# Substitutions in a minibinder against Mini-circle protein

The target is Mini-circle protein from Actinomycetota.

Target sequence: MAAGTVRGMDGTLERARPADDAPERELLTGMLDHLRGSVVAKVAGLDDEQALRRSVPASALTAAGLVKHLTGVERYWFSIDFAGLPLDPPWGDDAPGAFVPGPEESLASLVAGYEAECARSAEVAAGAALDDRARADDCAFTLRYALVHLIQETARHCGHLDLLRESIDGQTGE

Starting binder sequence: MKEKMTKEEFIEELKKIRKSYKKNLGRALNFLRFAIKSGDPWLLDDADWNLEQVEESNERDTKRAVEEYEERQ

In silico complex, binder last:
């Protein structure tokens, strides 16, 4: 198991941060793992009504929708583009599907899917060097860049989840 | 010292960067179109951020490819 990525005793992602002086790979993968665990923690304890609630005026974003979106971002960057795997994207060209759960998607199923996708991403990253280029012939990024981008995007959406969660039940993010 | 990079190798790198840009720009513009139709300011902000990342990545990757080619002459 990579540094900074530890499943807890119940199989969930850990929120441990990497050491401040960790080598580059450990720092990048550990920070992303920390943020992945934060996504799961920030929706923990919500029921499906709360997770689907549009709790911020003027926005259609929901906690469940953000989990769905981040699952697709993980698959696009690591499995599809970096590893070149012939997988179907979770929403294809359907931009609303990137943020709106389908009728059979519960928060529990979305979280399980996110955790499974993060595990696949971690396997992809473990099998490559930071300077390895994406295998898809229409991509030019390296594994290092994919990790940095996912850190940025996951952290951005963790901020959204904090605001949504506070609007739902008053819990502040950490 | 790194080996000399051929002109053909440089051109192929630029073609790969161009393909990546076209794909990512298409995805970003589809999302922007959706965000505009929604009127959701959070989606509009996210679409703008995504588009900015696509443009910055293309510029950065192109500059890096040119610099590497020049260094390996």
């Amino acid at each position: 198991m990579a540094a900074g990525t530890v499943r807890g005793m119940d199989g969930t992602l850990e929120r441990a941060r990497p050491a401040d002086d960790a080598p580059e790979r450990e720092l990048l993968t550990g920070m992303l793992d920390h943020l992945r665990g934060s996504v799961v923690a920030k929706v923990a304890g919500l029921d499906d009504e709360q997770a689907l609630r549009r709790s911020v005026p003027a926005s259609a974003l929901t906690a469940a929708g953000l989990v769905k979106h981040l699952t697709g971002v993980e698959r696009y960057w690591f499995s599809i583009d970096f590893a070149g795997l012939p997988l179907d994207p979770p929403w294809g060209d359907d931009a609303p599907g990137a943020f709106v759960p389908g009728p059979e998607e519960s928060l529990a199923s979305l979280v399980a899917g996110y955790e499974a996708e993060c595990a696949r991403s971690a396997e992809v990253a473990a099998g490559a060097a930071l300077d390895d280029r994406a295998r898809a012939d229409d991509c030019a990024f390296t594994l290092r860049y994919a990790l940095v981008h996912l850190i940025q995007e996951t952290a951005r959406h963790c901020g959204h989840l904090d605001l949504l969660r506070e609007s739902i039940d008053g819990q502040t993010g950490e | 010292m790194k080996e000399k990079m051929t002109k053909e190798e440089f051109i192929e790198e630029l073609k790969k960067i161009r393909k990546s840009y076209k794909k990512n720009l298409g995805r970003a513009l589809n999302f922007l179109r959706f965000a505009i139709k929604s009127g959701d300011p959070w989606l509009l902000d996210d679409a703008d951020w995504n588009l900015e990342q696509v443009e910055e990545s293309n510029e950065r990757d192109t500059k890096r490819a040119v610099e590497e080619y020049e260094e390996r002459q």

All structures and effects on binding described here are computed predictions, and none has been measured.

1. What is K16->R/K19->R predicted to do to the binding of the starting design? It enhances binding in the model. Binder K16 rests against target C139, whereas R16 hydrogen-bonds to the backbone of target A134, A136 and C139, despite the like charge of target R133 nearby. At binder position 19, a salt bridge with target D137 gives way to a hydrogen bond to its backbone. Arginine's several donor groups plausibly suit this loop, though neither substitution is tested alone. The variant becomes the working design.

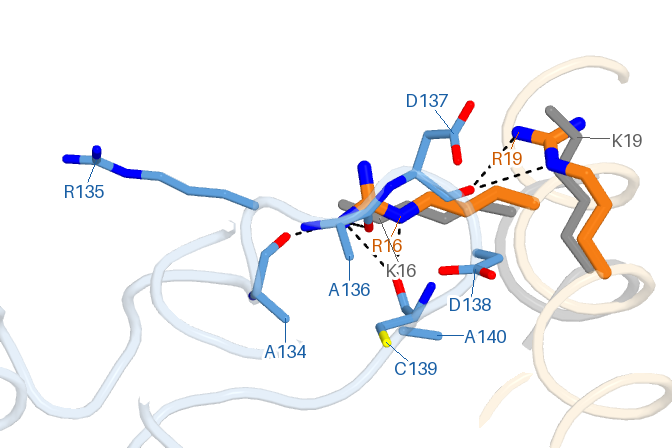
K16->R/K19->R beside target residues A134 to A140, with old side chains gray, new ones orange and target residues blue. Each close-up shows one of several predicted models, with close polar atoms joined by dashes; the description keeps to bonds found in a majority of the models.

2. Would K23->I/F31->M/F34->W/R60->S bind the target any differently from the working design? Yes, it is predicted to bind more weakly. Beforehand, binder K23 forms salt bridges with target D81 and D138, binder F31 lies against target F99, binder F34 meets target A95 and P96, and binder R60 grazes target Y145. The variant cannot be placed reliably, so its contacts are unknown. Losing the lysine's charge may contribute, but no single substitution can be blamed, and none is kept.

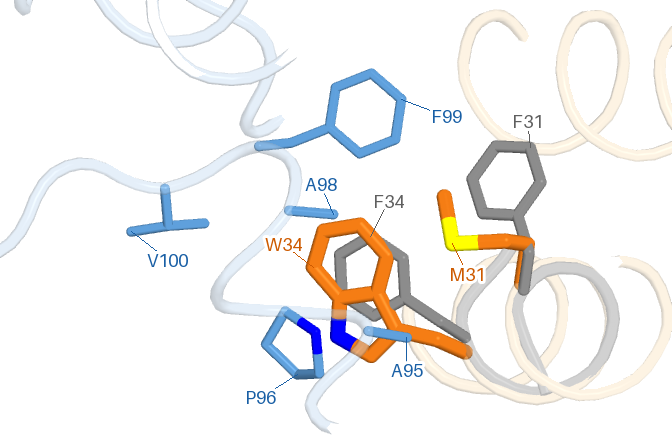
F34->W and F31->M near target A95, P96, A98, F99 and V100.

3. Is the F34->Y variant predicted to bind the target more strongly? Yes, it appears to. On the binder's first helix, Y34 lies against target A95 and P96 just as phenylalanine does. The added hydroxyl has no evident partner, so the contacts do not explain the gain. Y34 joins the working design.

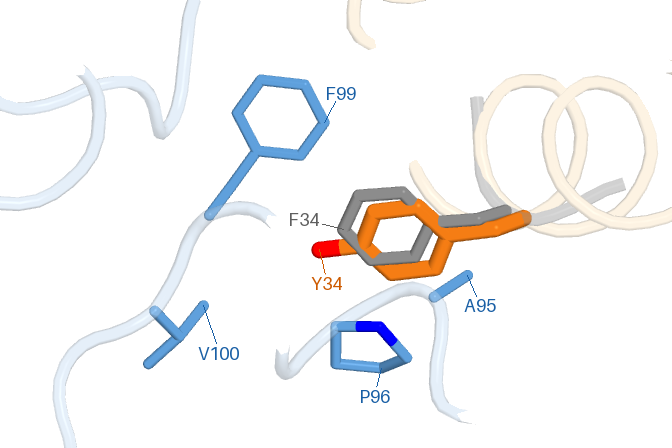
F34->Y beside target A95, P96, F99 and V100.

4. How does D40->G affect the computed favourability of binding? It goes down sharply. Binder D40, in the loop between the helices, sits against target S59 and hydrogen-bonds both to it and to the backbone of target A60. With glycine, no dependable bound arrangement emerges. Glycine has no side chain to make these bonds and may also loosen the turn that positions the helices. D40 stays.

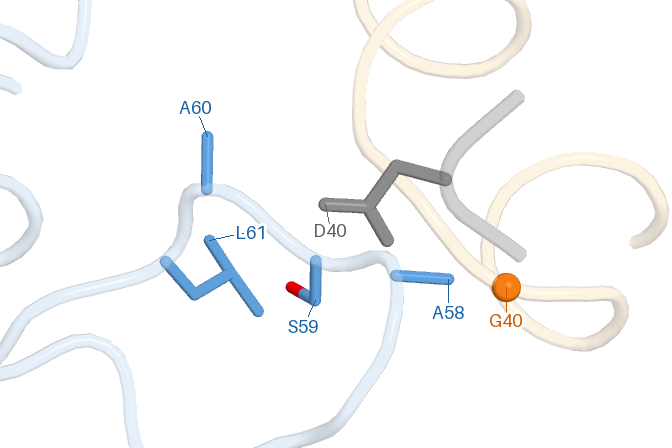
D40->G next to target A58, S59, A60 and L61.

5. Does predicted binding rise after F31->H? No, it stays about flat. Binder F31, on the first helix, leans on target F99, while H31 instead touches and hydrogen-bonds to target W91. One interaction seems to compensate for the other, and the working design keeps F31.

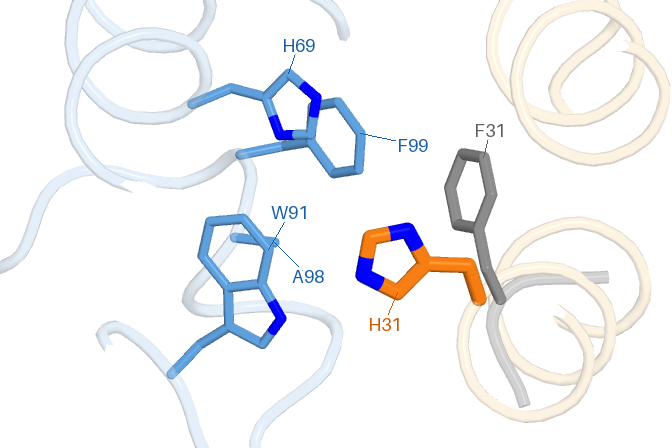
F31->H among target H69, W91, A98 and F99.

6. Is the D46->Y variant a weaker or stronger partner for the target? Stronger, according to the prediction. Binder D46, on the second helix, forms a salt bridge with target R156 but lies close to the negative target E153. Y46 hydrogen-bonds to target H69 and E153 and fits against them and target F99 and H157. Relieving repulsion while filling this site probably outweighs losing the salt bridge and the contact of binder P41 with target A58. Y46 is carried forward.

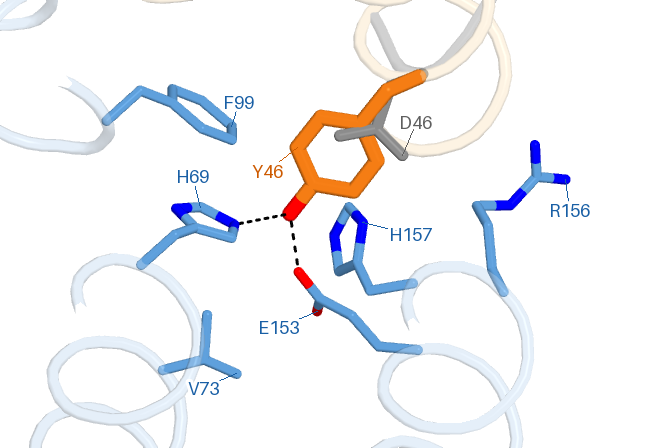
D46->Y among target H69, F99, E153, R156 and H157.

7. What is W49->D expected to do to binding? It impairs predicted binding severely. Binder W49 spreads its rings across target H149, Q152, E153 and R156, along a helix. Of these, D49 reaches only R156, forming a salt bridge. Binder P41 regains target A58 and binder Q53 hydrogen-bonds to target H149, yet these additions apparently cannot replace the broad aromatic surface. W49 is retained.

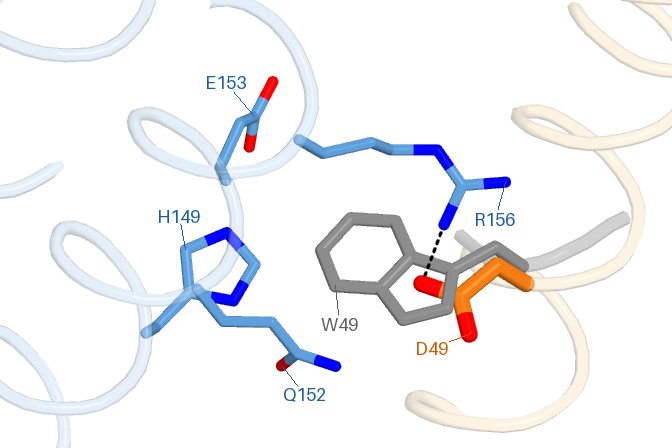
W49->D facing target H149, Q152, E153 and R156.

8. Would R27->E leave the binder holding the target any differently? Yes, far more weakly in the model. Binder R27, on the first helix, lies against target Y76 and forms a salt bridge with target D81. The variant has no trustworthy position on the target, but a likely cause is that reversing the charge turns attraction to that aspartate into repulsion. The working design keeps R27.

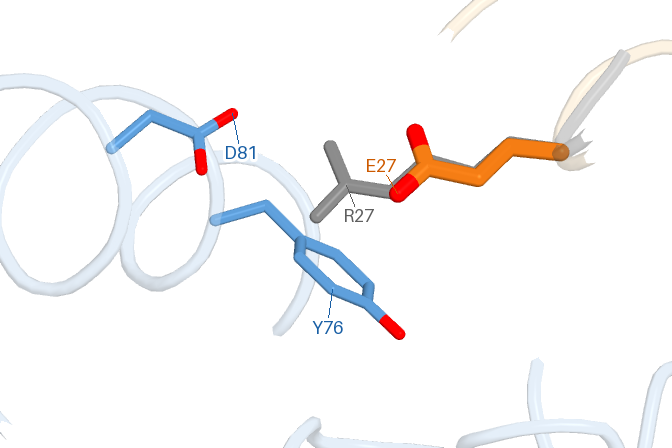
R27->E near target Y76 and D81, with the variant laid onto the earlier design's pose.

9. Is the S57->A variant predicted to bind more strongly? No, it appears comparable. Binder S57, on the second helix, hydrogen-bonds to target Y145, which alanine only brushes. Binder R60 picks up a hydrogen bond to the same tyrosine, which may cover the loss. The substitution is not adopted.

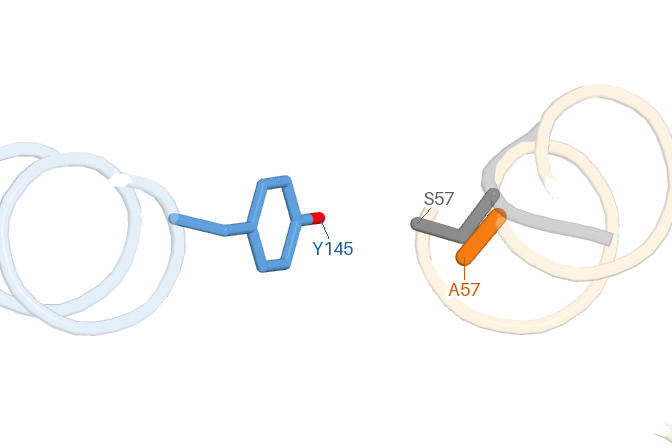
S57->A beside target Y145.

10. How is the modelled favourability of binding affected by Y46->H? It drops steeply. Binder H46 still touches target F99, but lacks the tyrosine's hydrogen bonds to target H69 and E153 and its close fit against them and target H157. Binder P41 recovers its contact with target A58. The shorter ring seems unable to span the site, so Y46 remains.

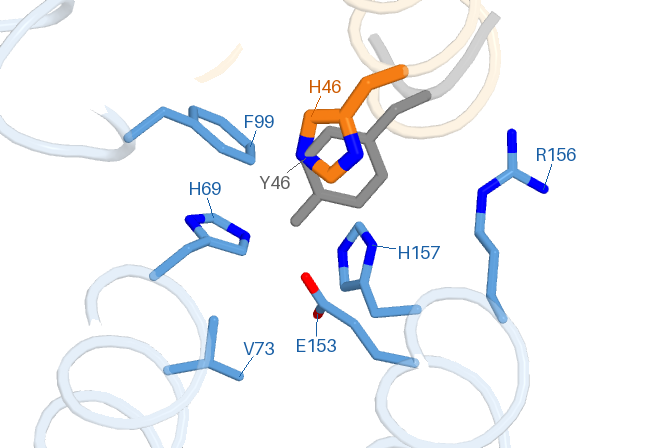
Y46->H among target H69, F99, E153, R156 and H157.

11. Does computed binding rise after F31->V? Yes, it rises. Binder V31 keeps the phenylalanine's contact with target F99, and binder Y34 now reaches that ring too. A smaller nonpolar side chain may let the two binder neighbours settle around it together. V31 enters the working design.

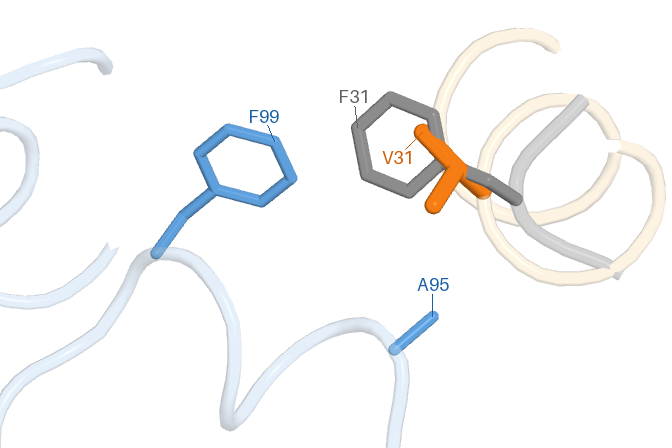
F31->V beside target A95 and F99.

12. Is the K23->Q/Q53->Y variant a weaker or stronger partner for the target? Much weaker, the prediction suggests. Binder Q23 hardly reaches target D81 and D138, giving up the lysine's salt bridges and backbone hydrogen bond, and binder R19 and S20 rearrange their contacts with the target loop. Binder Y53 lies against target Y145 and H149 and hydrogen-bonds to the latter, where glutamine makes only glancing contact. The lost charge is a plausible cause, though the new tyrosine could also contribute. Neither substitution is kept.

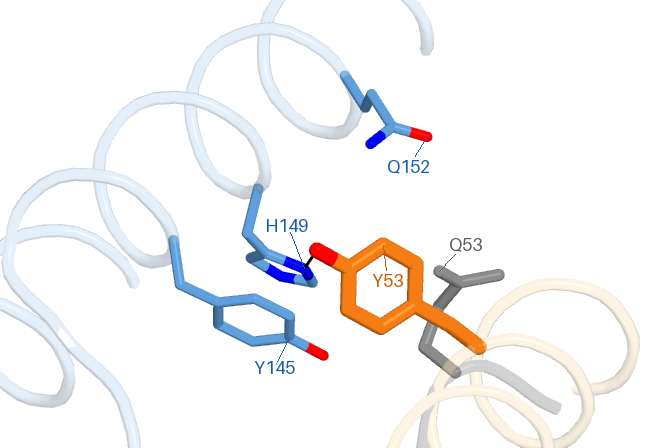
Q53->Y facing target Y145, H149 and Q152.

13. What does E13->L do to predicted binding? It leaves it essentially unchanged. Binder E13, on the first helix, forms a salt bridge with target R133, which leucine scarcely meets. The close approach of like charges between binder R16 and target R133 also disappears, perhaps offsetting the loss. E13 stays in the working design.

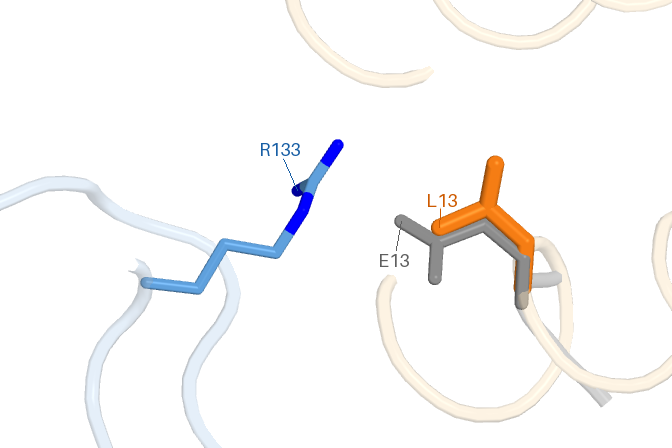
E13->L beside target R133.

14. Would V31->I/S38->Q/W42->I/L44->I bind any differently from the working design? Yes, it is expected to bind more strongly. Binder I31 touches target W91 as well as F99. Binder I42 keeps the tryptophan's contacts with target S59, L61 and H160 but gives up target V56, L163 and L164. Binder positions 38 and 44 have no lasting contact before or after. Elsewhere, binder N30 gains a hydrogen bond to the backbone of target G92, and binder L43 leaves target L61. The longer reach at position 31 may help, but the gain belongs to the whole set, which is carried forward.

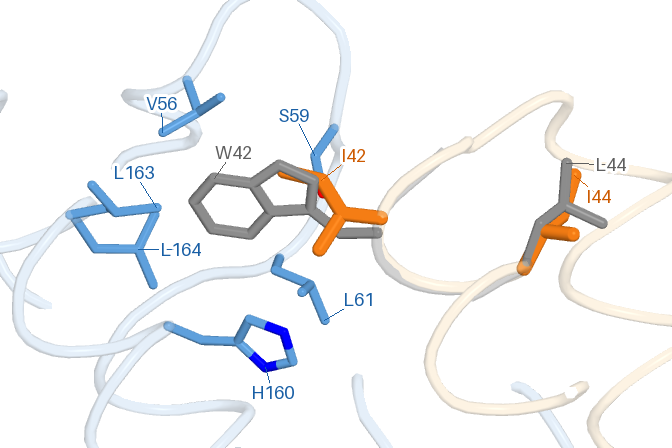
W42->I and L44->I with target V56, S59, L61, H160, L163 and L164.

15. Is the Y46->E variant predicted to bind the target more strongly? No, it appears to bind more weakly. Binder E46 forms a salt bridge with target R156 and a hydrogen bond with target H157, but loses the tyrosine's contacts with target H69 and F99 and puts a negative charge beside target E153. Binder Y34 also parts from target F99, while binder L43 regains target L61. Like aspartate, glutamate seems to suit this site less well than a large neutral ring. Y46 is kept.

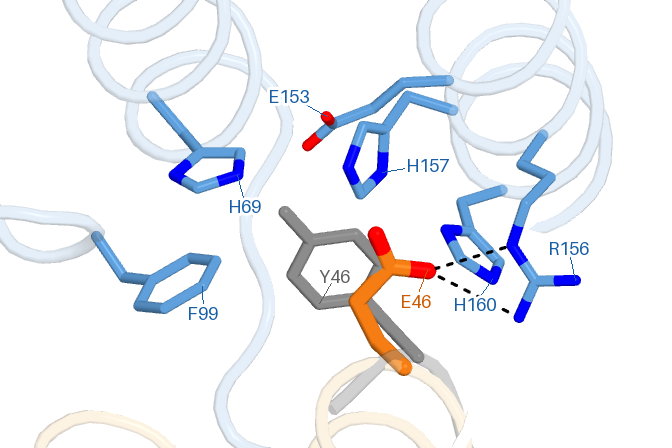
Y46->E among target H69, F99, E153, R156 and H157.

16. How does R60->L affect the predicted favourability of binding? It is about the same. Binder R60, on the second helix, only skims target Y145, and leucine makes no persistent contact. This position probably lies too near the edge of the interface to matter much. The working design retains R60.

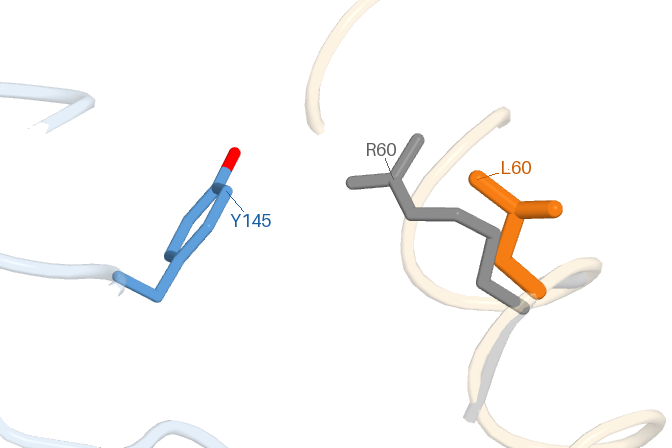
R60->L near target Y145.

17. Does modelled binding rise after D40->G/R60->I? No, it falls a long way. The variant lacks the binder side chain that hydrogen-bonds to target S59 and A60, and its placement is uncertain. Binder R60 has only a faint contact with target Y145 to lose. Since D40->G alone causes a large predicted loss and position 60 tolerates leucine, the glycine is the likelier cause. Both substitutions are dropped.

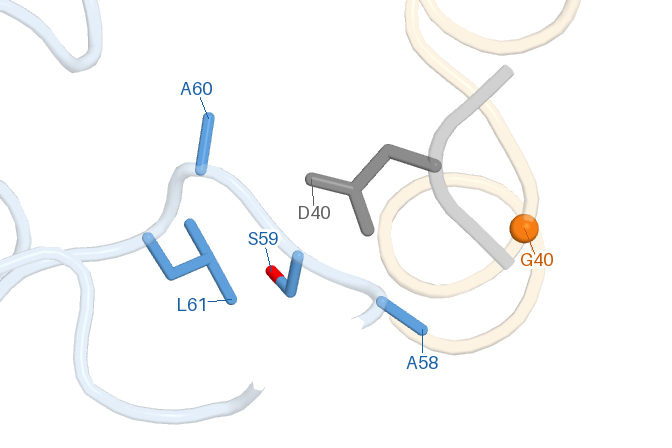
D40->G near target A58, S59, A60 and L61, with the variant superimposed on the earlier design's pose.

18. Is the K23->Y variant a weaker or stronger partner for the target? Weaker, as modelled. Binder Y23 hydrogen-bonds to target D81 and rests against it and target D138 and C139, but cannot form the lysine's salt bridges. Binder R16, R19 and N30 also lose hydrogen bonds to the backbone of target A136, D137 and G92, respectively, although binder R19 gains a salt bridge with target D138. This acidic patch seems to prefer a positive charge to a neutral ring. K23 stays.

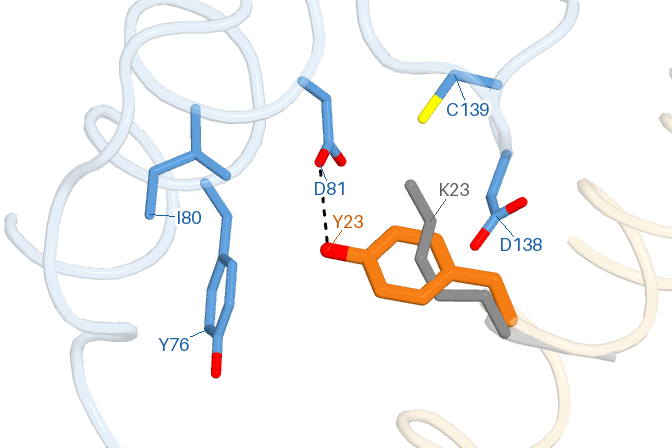
K23->Y among target Y76, I80, D81, D138 and C139.

The best design overall comes from trial 14 and is predicted to bind far more strongly than the starting design. It carries K16->R/K19->R/F31->I/F34->Y/S38->Q/W42->I/L44->I/D46->Y.

Final binder sequence: MKEKMTKEEFIEELKRIRRSYKKNLGRALNILRYAIKQGDPILIDYADWNLEQVEESNERDTKRAVEEYEERQ

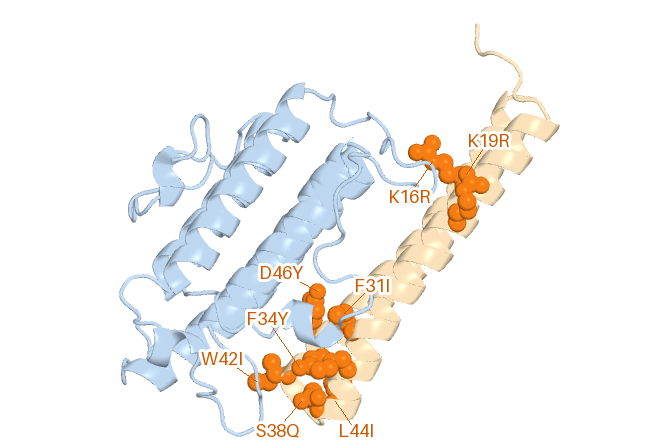
The final complex, with the target pale blue, the binder pale orange and side chains that differ from the start shown as orange spheres.

On the binder's first helix, the predictions favor positive side chains: K23 between target D81 and D138, R27 beside target D81, and arginines at 16 and 19, tested as a pair, along the backbone of the target's A134 to C139 loop. Further along, they favor a branched nonpolar residue at 31 against target F99 and tyrosine at 34 against target A95, P96 and F99. In the binder's loop, they favor D40 for its hydrogen bonds to target S59 and A60.

On the second helix, the predictions favor large aromatic side chains: tyrosine at 46, long enough to hydrogen-bond to target H69 and E153, and tryptophan at 49, broad enough to cover the target helix from H149 to R156. Isoleucine is accommodated at binder position 42, at least alongside its accompanying substitutions, and binder positions 13, 57 and 60 each tolerate the nonpolar replacement tested alone.

The binder changes to avoid, on these predictions, are removing the charge at 23, reversing it at 27, glycine at 40, histidine or an acidic residue at 46, and aspartate at 49. At both aromatic positions, a salt bridge to target R156 appears to be a poor exchange for a well-fitted ring.